Substitutions in an antibody Fv directed at a HicA family toxin

The target was a type II toxin-antitoxin system HicA family toxin from Bacteroidota.

Target sequence: MPTLDAKQTYKNLKKKGFEDSSNRSDDHKYLEFRHNGKVVLYTKISHGEKELGDSLIGQMKRQCKLEKSDFMDLANCPLSLENYLEKLRVQGLLDIGD

Starting Fv, numbered sequentially along each chain: VH: EVQLVESGGNLVQPGGSLRLSCEVSGFTIKDYAMSWVRQAPGQGLEWLSIINPIGLIYYAESVKDRFTISRPDSKNTLYLQMNSLRAEDTGTYFCARDTDGGVDDMAVWGQGTTVTVSS VL: DIQMTQSPSSLSASVGDRVTITCQASQDIRDGLNWYQQKPGKAPKLLIYGADDLQTGVSSKFSGSGSGTHFTLTISSLQPEDIATYYCQQDHSPPLSFGGGTKVEIK

Backbone model:
Amino acid sequence: MPTLDAKQTYKNLKKKGFEDSSNRSDDHKYLEFRHNGKVVLYTKISHGEKELGDSLIGQMKRQCKLEKSDFMDLANCPLSLENYLEKLRVQGLLDIGD
Amino acid sequence: EVQLVESGGNLVQPGGSLRLSCEVSGFTIKDYAMSWVRQAPGQGLEWLSIINPIGLIYYAESVKDRFTISRPDSKNTLYLQMNSLRAEDTGTYFCARDTDGGVDDMAVWGQGTTVTVSS
Amino acid sequence: DIQMTQSPSSLSASVGDRVTITCQASQDIRDGLNWYQQKPGKAPKLLIYGADDLQTGVSSKFSGSGSGTHFTLTISSLQPEDIATYYCQQDHSPPLSFGGGTKVEIK
């Protein structure tokens, strides 16, 4: 079963345009994904986790609105921001809050 | 033990106001998505509002501009302020918590509090 | 906004029957579909999340399937304790929405 390094995943998501949320939690880091000034979705990574196992990957892929393989590519860099935006667009998620 | 307890349901006249409370225990409220859901007598479930861990708030169109959800961090309590109440607002009101603070399912529910809007 | 259509609105089946309830979304919601059971006078209980994932502590007699716009909940062998109303709910995007419910009875 593949795993992800939690710190590297956090860094890679930020490279893909995710931003830290202003809301703080002692237990979690929240990342927002914005498009045209509106938050489209958010995801979280627990403090203290070194690796993301199958359960946490399942939660995060749902939060990011991706199939597991595409989420792994987002987290490991092969899925570009442009391609990620297209995947969100075809789901109608880039029109939220219009 | 995770628990949600609603209170504040009452008999009110049309046009009146009411504030519902949902006291939570066993978890920190701001770490989860919290929803209000109502059910008219003999009818189905209707989602009303959600506040998520990053502070975004959404409302159903049927209650937009009349209802306000809030969760003051110091109280570990979810509120629903209901104004301009109508007969169709009659029902049982539930609060619910999501599974893990990152989705919008409703994994844990309170037992509900009853609101009756009648002359 | 995403509308959820449940069918049938009610059904009656014999003890031991396999029961299938369907839910259709007005647009593609991928796997953002949850199923709830509500017994008379009680709060709803989450059974299935993410279209096909069984909630902790829920009997494996319940299973979910589907993706996109068509989803099903299956009860493998109906028993008297399964008399309830079942609801689907989408969490793909706000505003969230429930289906109209399916009332399940024993003949």

All structures and binding outcomes described here were computed, and none was measured.

(1) The first variant combined VH V103N and VL H92L. The valine had rested against target R62, while the histidine had touched target Q91 and L93 and made a backbone hydrogen bond to K65. The predicted result was a large impairment of binding relative to the starting design, which remained the incumbent. The complex could not be modelled reliably, so no contacts explained the loss.

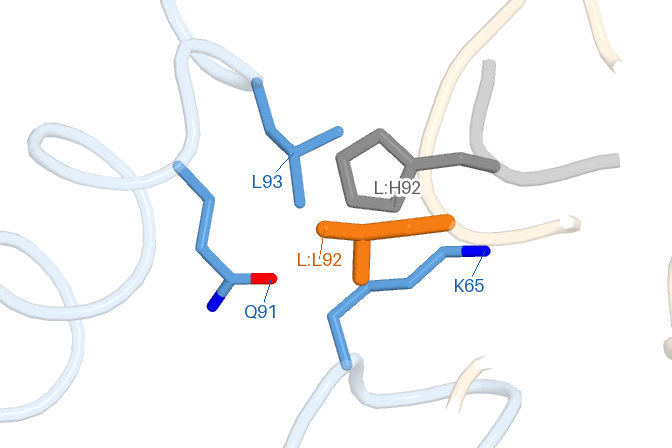
VL H92L beside target K65, Q91 and L93, with the old side chain gray, the new one orange and target residues blue. Only one of the repeated predictions is pictured each time, with dashes for its possible hydrogen bonds; a bond that most other predictions lack is treated as absent in the text.

(2) VL H92L was next paired with VH G102V, at a glycine that had grazed target Y42 and Q63. With both in place, the Fv was predicted to bind far worse. Again no dependable binding geometry emerged. The shared H92L was a possible cause, but it was not tested alone.

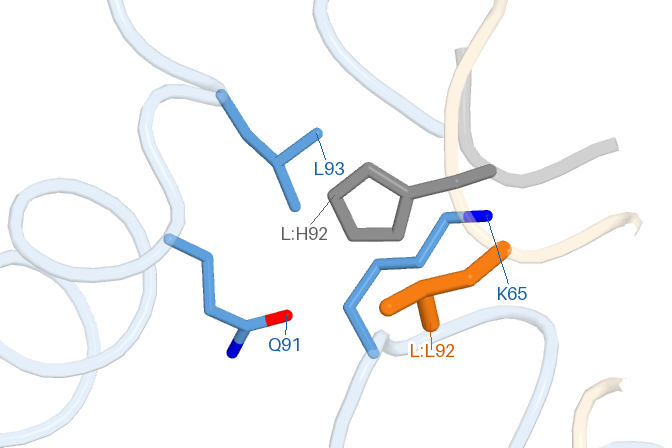
VL H92L with target K65, Q91 and L93.

(3) VH I54V was combined with VL D28G. The isoleucine had contacted target Y30, E32 and Y42, with a backbone hydrogen bond to N23; the aspartate had no persistent contact. Against the incumbent, predicted binding was stronger, and both substitutions were kept. The valine retained target E32 and Y42, and the glycine remained unengaged. VH Y58 gained contact with target I96, and VH D100 exchanged its contacts with target Q59 for a salt bridge to K44. The smaller side chain may have let the loops resettle, although neither substitution was isolated.

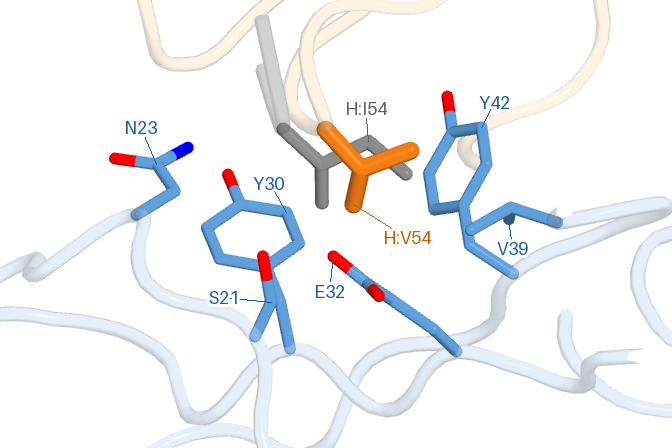
VH I54V with target N23, Y30, E32 and Y42.

(4) VL D31E and VL P94L replaced an aspartate salt-bridged to target K61 and R62 and a proline lying against target I96. Applied to the incumbent, the pair strongly disfavored modelled binding. Those contacts disappeared, and the glutamate lay near target E67. Its extra methylene may have moved the carboxylate from attraction into repulsion, with the lost proline contact possibly adding to the cost.

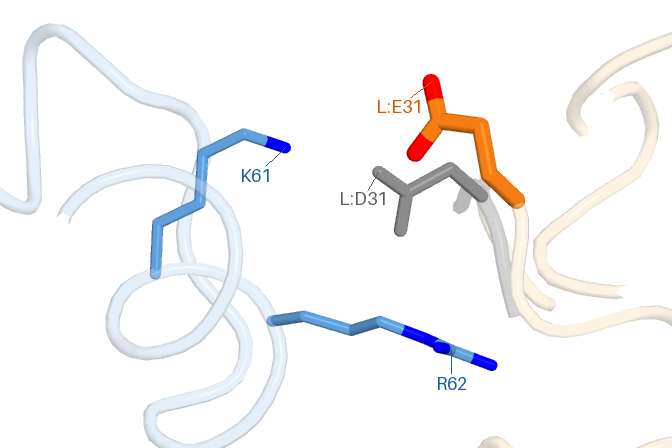
VL D31E with target K61 and R62.

(5) The Fv was changed by VH N52L and VH Y58V, at residues that had touched target Y42 and I96, respectively. A large predicted loss of binding followed. The leucine still met target Y42, but the valine had no stable partner, and VH L56 lost target V39. Valine was probably too short to replace the aromatic ring, though the leucine may also have contributed.

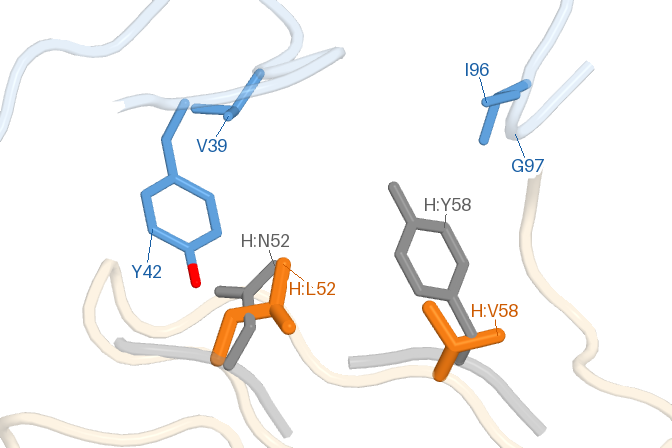
VH N52L and Y58V with target V39, Y42 and I96.

(6) VL H92F altered the histidine that had contacted target Q91 and made a backbone hydrogen bond to K65. With phenylalanine in place, the Fv was expected to bind worse. Both contacts persisted, so they did not explain the decline. The polar ring nitrogens of histidine may have mattered.

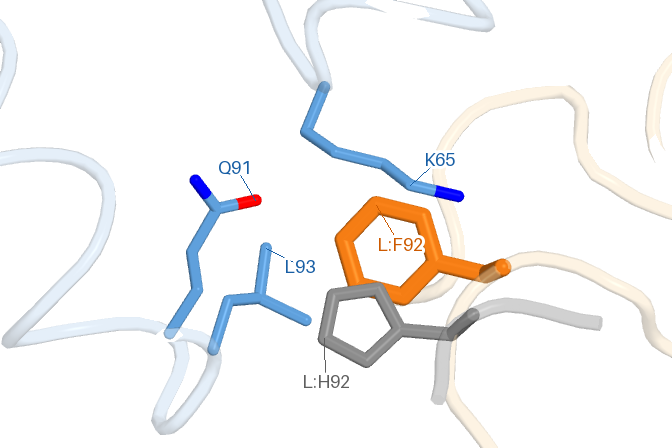
VL H92F with target K65, Q91 and L93.

(7) VH K30T accompanied VH G102L. The lysine had formed hydrogen bonds with target N23 and the R24 backbone, and the glycine had only brushed target Q63. Compared with the incumbent, computed binding was far weaker. The threonine lost the bond to target R24, while the leucine pressed against target T43, K44 and Q59. Despite these added contacts, the loop may have needed the small size or flexibility of glycine, though the lost bond was another candidate.

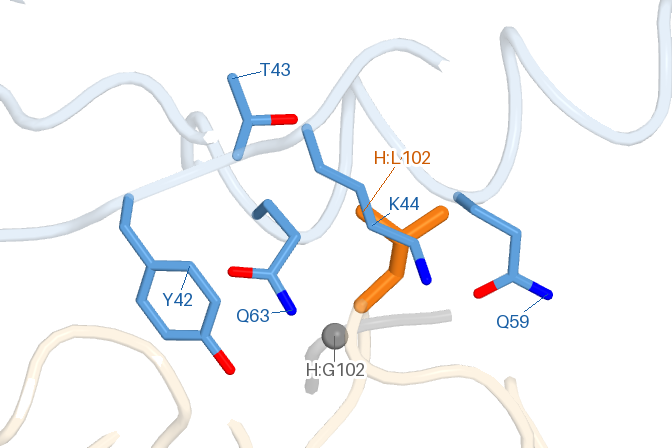
VH G102L with target T43, K44, Q59 and Q63.

(8) VH G101T and VL H92W replaced a glycine in marginal contact with target Q59 and the histidine beside target K65 and Q91. Together they disfavored predicted binding. The threonine made little contact, and the tryptophan added packing against target K65 and L93, but VL R30 lost target K65 and VL P94 lost target I96. The bulky indole may have displaced its neighbors, although its effect was not separated.

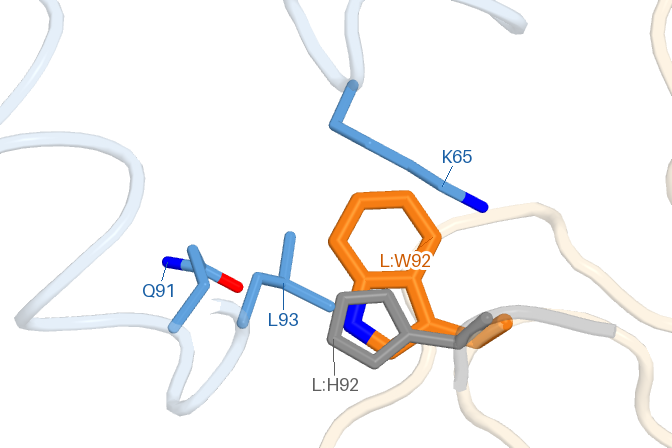
VL H92W with target K65, Q91 and L93.

(9) This variant carried VH L56I and the framework substitution VL Y49V. The leucine had lain against target V39, and the tyrosine had skimmed target R62. Essentially no net effect on binding was predicted, and neither was kept. The isoleucine preserved its contact, and the valine packed against target R62, which lost its salt bridge to VL D31. Gains and losses may have cancelled.

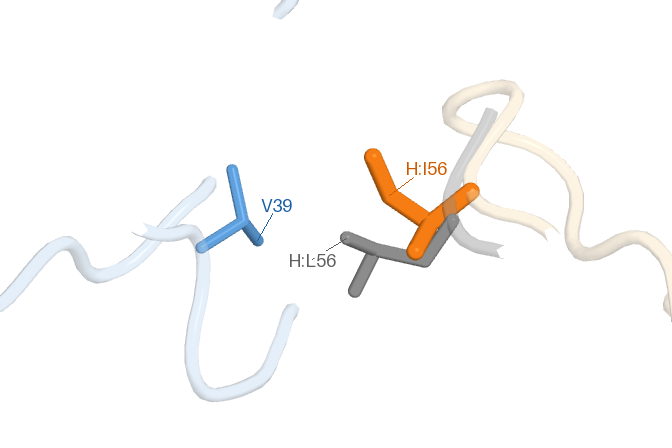
VH L56I with target V39.

(10) VH L56F and VH G102R changed the leucine on target V39 and the glycine near target Q63. With these in place, much poorer binding was expected. The phenylalanine kept its contact. The arginine formed hydrogen bonds with target K44 and Q63 but brought positive charge close to that lysine, whose salt bridge to VH D100 was lost. Repulsion and crowding were plausible causes, consistent with the earlier replacements of this glycine.

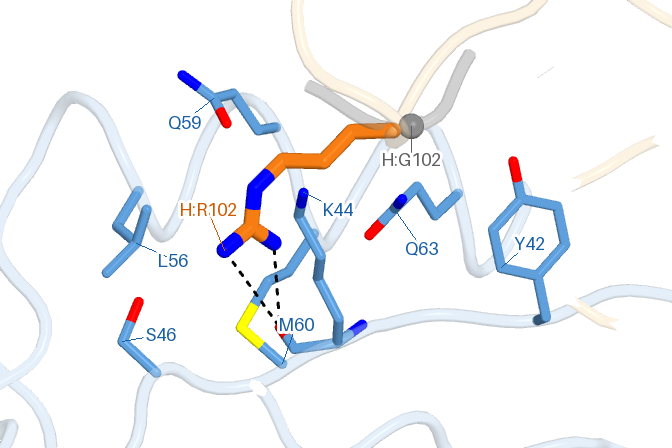
VH G102R with target K44, Q59 and Q63.

(11) VH D31E was combined with VH L56Q. The aspartate had made a backbone hydrogen bond to target Y30, and the leucine had touched target V39. Relative to the incumbent, modelled binding was about equivalent, and the pair was not retained. The glutamate added hydrogen bonds to target S25 and Y30, and the glutamine added one to the target V39 backbone. Repulsion from target D27 and loss of the salt bridge between VL D31 and target R62 may have offset them.

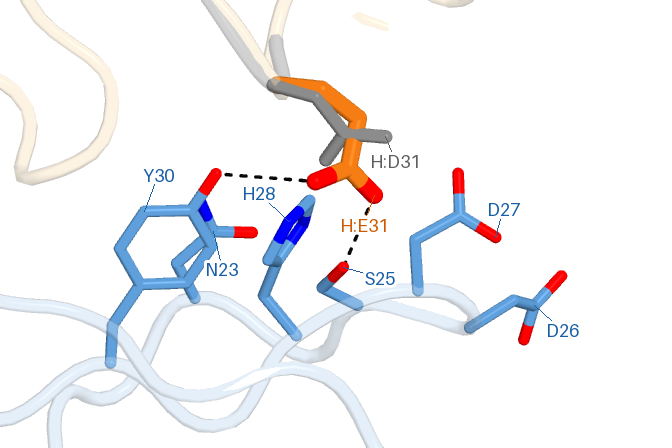
VH D31E with target S25, D27 and Y30.

(12) VL R30L replaced an arginine lying against target K65 and E67. This single substitution favored predicted binding and was carried forward. The leucine contacted target K65, L66 and E67, while VL H92 shifted its packing from target Q91 to K65. A nonpolar side chain probably suited target L66 and avoided placing positive charge beside K65.

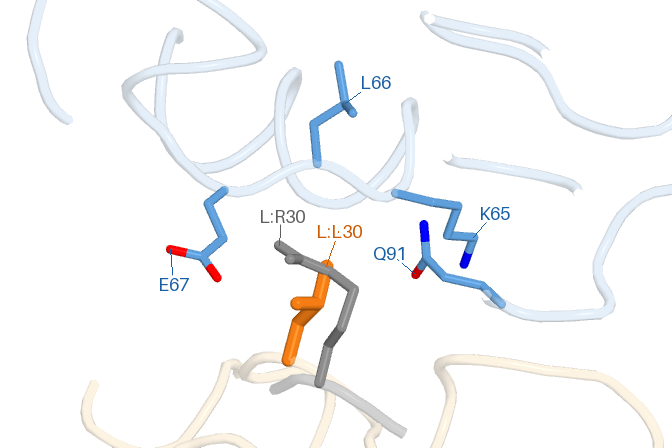
VL R30L with target K65, L66, E67 and Q91.

(13) The new incumbent was changed by VL H92R, where histidine had engaged target K65 and hydrogen-bonded to Q91. The computed consequence was severely impaired binding. The arginine kept target K65 and reached L93 but lost the Q91 bond, and VL L30 lost its contact with target K65. The long, charged side chain apparently could not reproduce the fit of the compact imidazole.

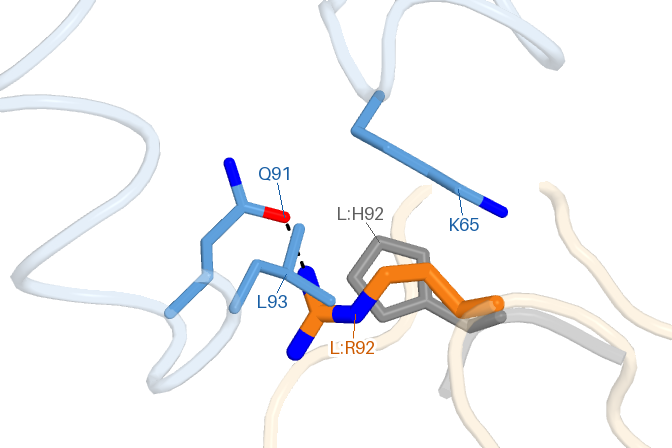
VL H92R with target K65, Q91 and L93.

(14) VH L56A shortened the side chain that had rested on target V39. With alanine in place, the Fv was predicted to bind about as well, and the incumbent stood. Alanine still touched target V39, VH Y58 gained a hydrogen bond to that residue's backbone, and VH V54 reached target S21. The bulk of leucine therefore seemed dispensable.

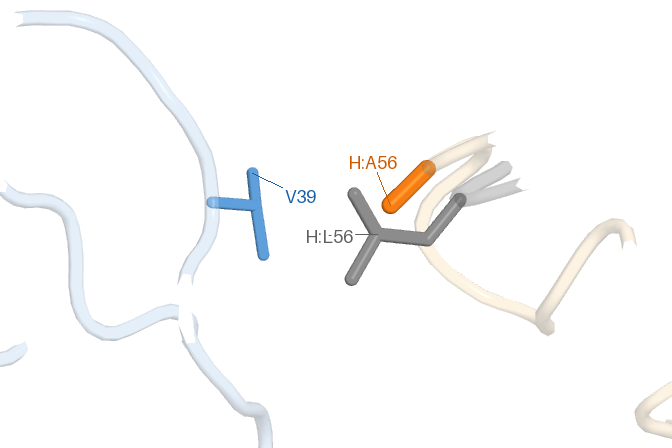
VH L56A with target V39.

(15) VH N52F and VH G55T replaced an asparagine against target Y42 and a glycine without a lasting contact. Versus the incumbent, predicted binding was stronger, and both were adopted. The phenylalanine packed against target Y42, and the threonine lightly touched target E32 and V39. VH D100 traded its salt bridge with target K44 for hydrogen bonds to Y42 and Q63, while VH V103 left target R62. Packing between aromatic rings was a plausible benefit, but neither substitution could be credited alone.

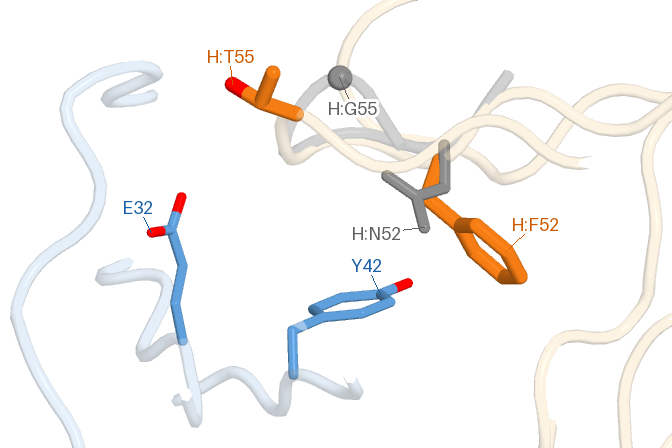
VH N52F and G55T with target E32 and Y42.

(16) VH L56I and VL H92Y altered the leucine on target V39 and the histidine bonded to target K65 and Q91. Applied to the incumbent, they strongly disfavored computed binding. Both residues kept their contacts, with isoleucine adding target L41 and tyrosine adding packing against target Q91 and L93, so the contacts left the loss unexplained. Tyrosine was the likelier cause, since L56I had earlier appeared in a neutral variant.

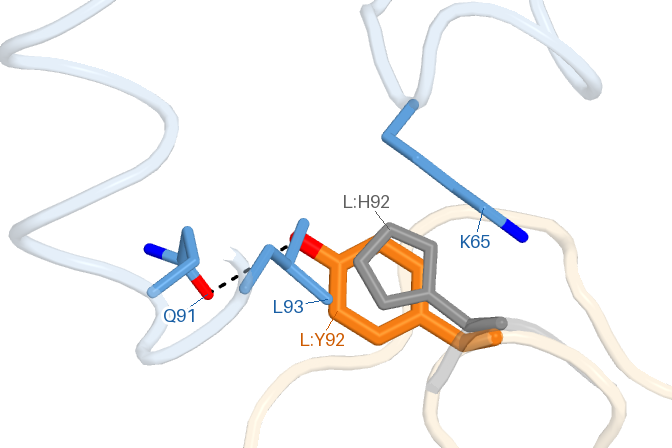
VL H92Y with target K65, Q91 and L93.

The best design was variant 15, which carried VH N52F, I54V and G55T with VL D28G and R30L. It was predicted to bind far better than the starting Fv.

Final sequence: VH: EVQLVESGGNLVQPGGSLRLSCEVSGFTIKDYAMSWVRQAPGQGLEWLSIIFPVTLIYYAESVKDRFTISRPDSKNTLYLQMNSLRAEDTGTYFCARDTDGGVDDMAVWGQGTTVTVSS VL: DIQMTQSPSSLSASVGDRVTITCQASQGILDGLNWYQQKPGKAPKLLIYGADDLQTGVSSKFSGSGSGTHFTLTISSLQPEDIATYYCQQDHSPPLSFGGGTKVEIK

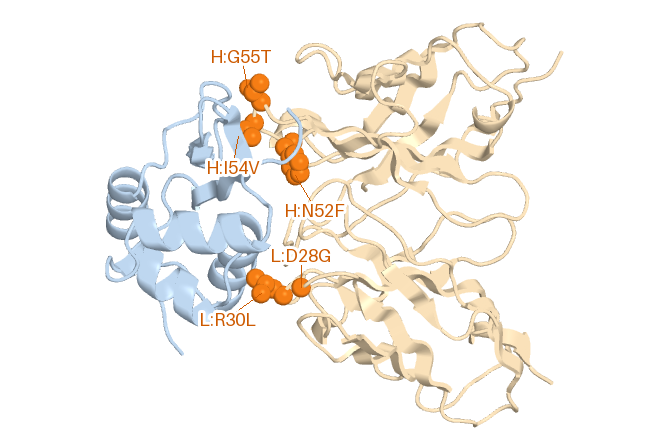
The final complex, with the target pale blue, the Fv pale orange and side chains that differ from the start as orange spheres.

Overall, the predictions favored aromatic and compact nonpolar side chains around target Y30, E32 and Y42, supplied by VH F52, P53 and V54, with VH D100 hydrogen-bonded to target Y42. They favored leucine over arginine at VL 30, against target L66 and E67. The best model also placed the acidic VL D31 and D53 at the basic patch of target K61 and R62, the rings of VH Y58 and VL P94 against target I96, and the small polar ring of VL H92 beside target K65 and Q91. VH 56 appeared tolerant, accepting alanine alone and isoleucine or glutamine in paired variants.

The predictions disfavored every variant that replaced VL H92 or VH G102, although the glycine was never changed alone. They also disfavored the pair that lengthened VL D31 and replaced VL P94, and the pair that put leucine at VH 52 and shortened VH Y58. At VL 92 and VH 102, larger side chains often made more contacts yet accompanied weaker predicted binding, so the models favored keeping histidine and glycine there.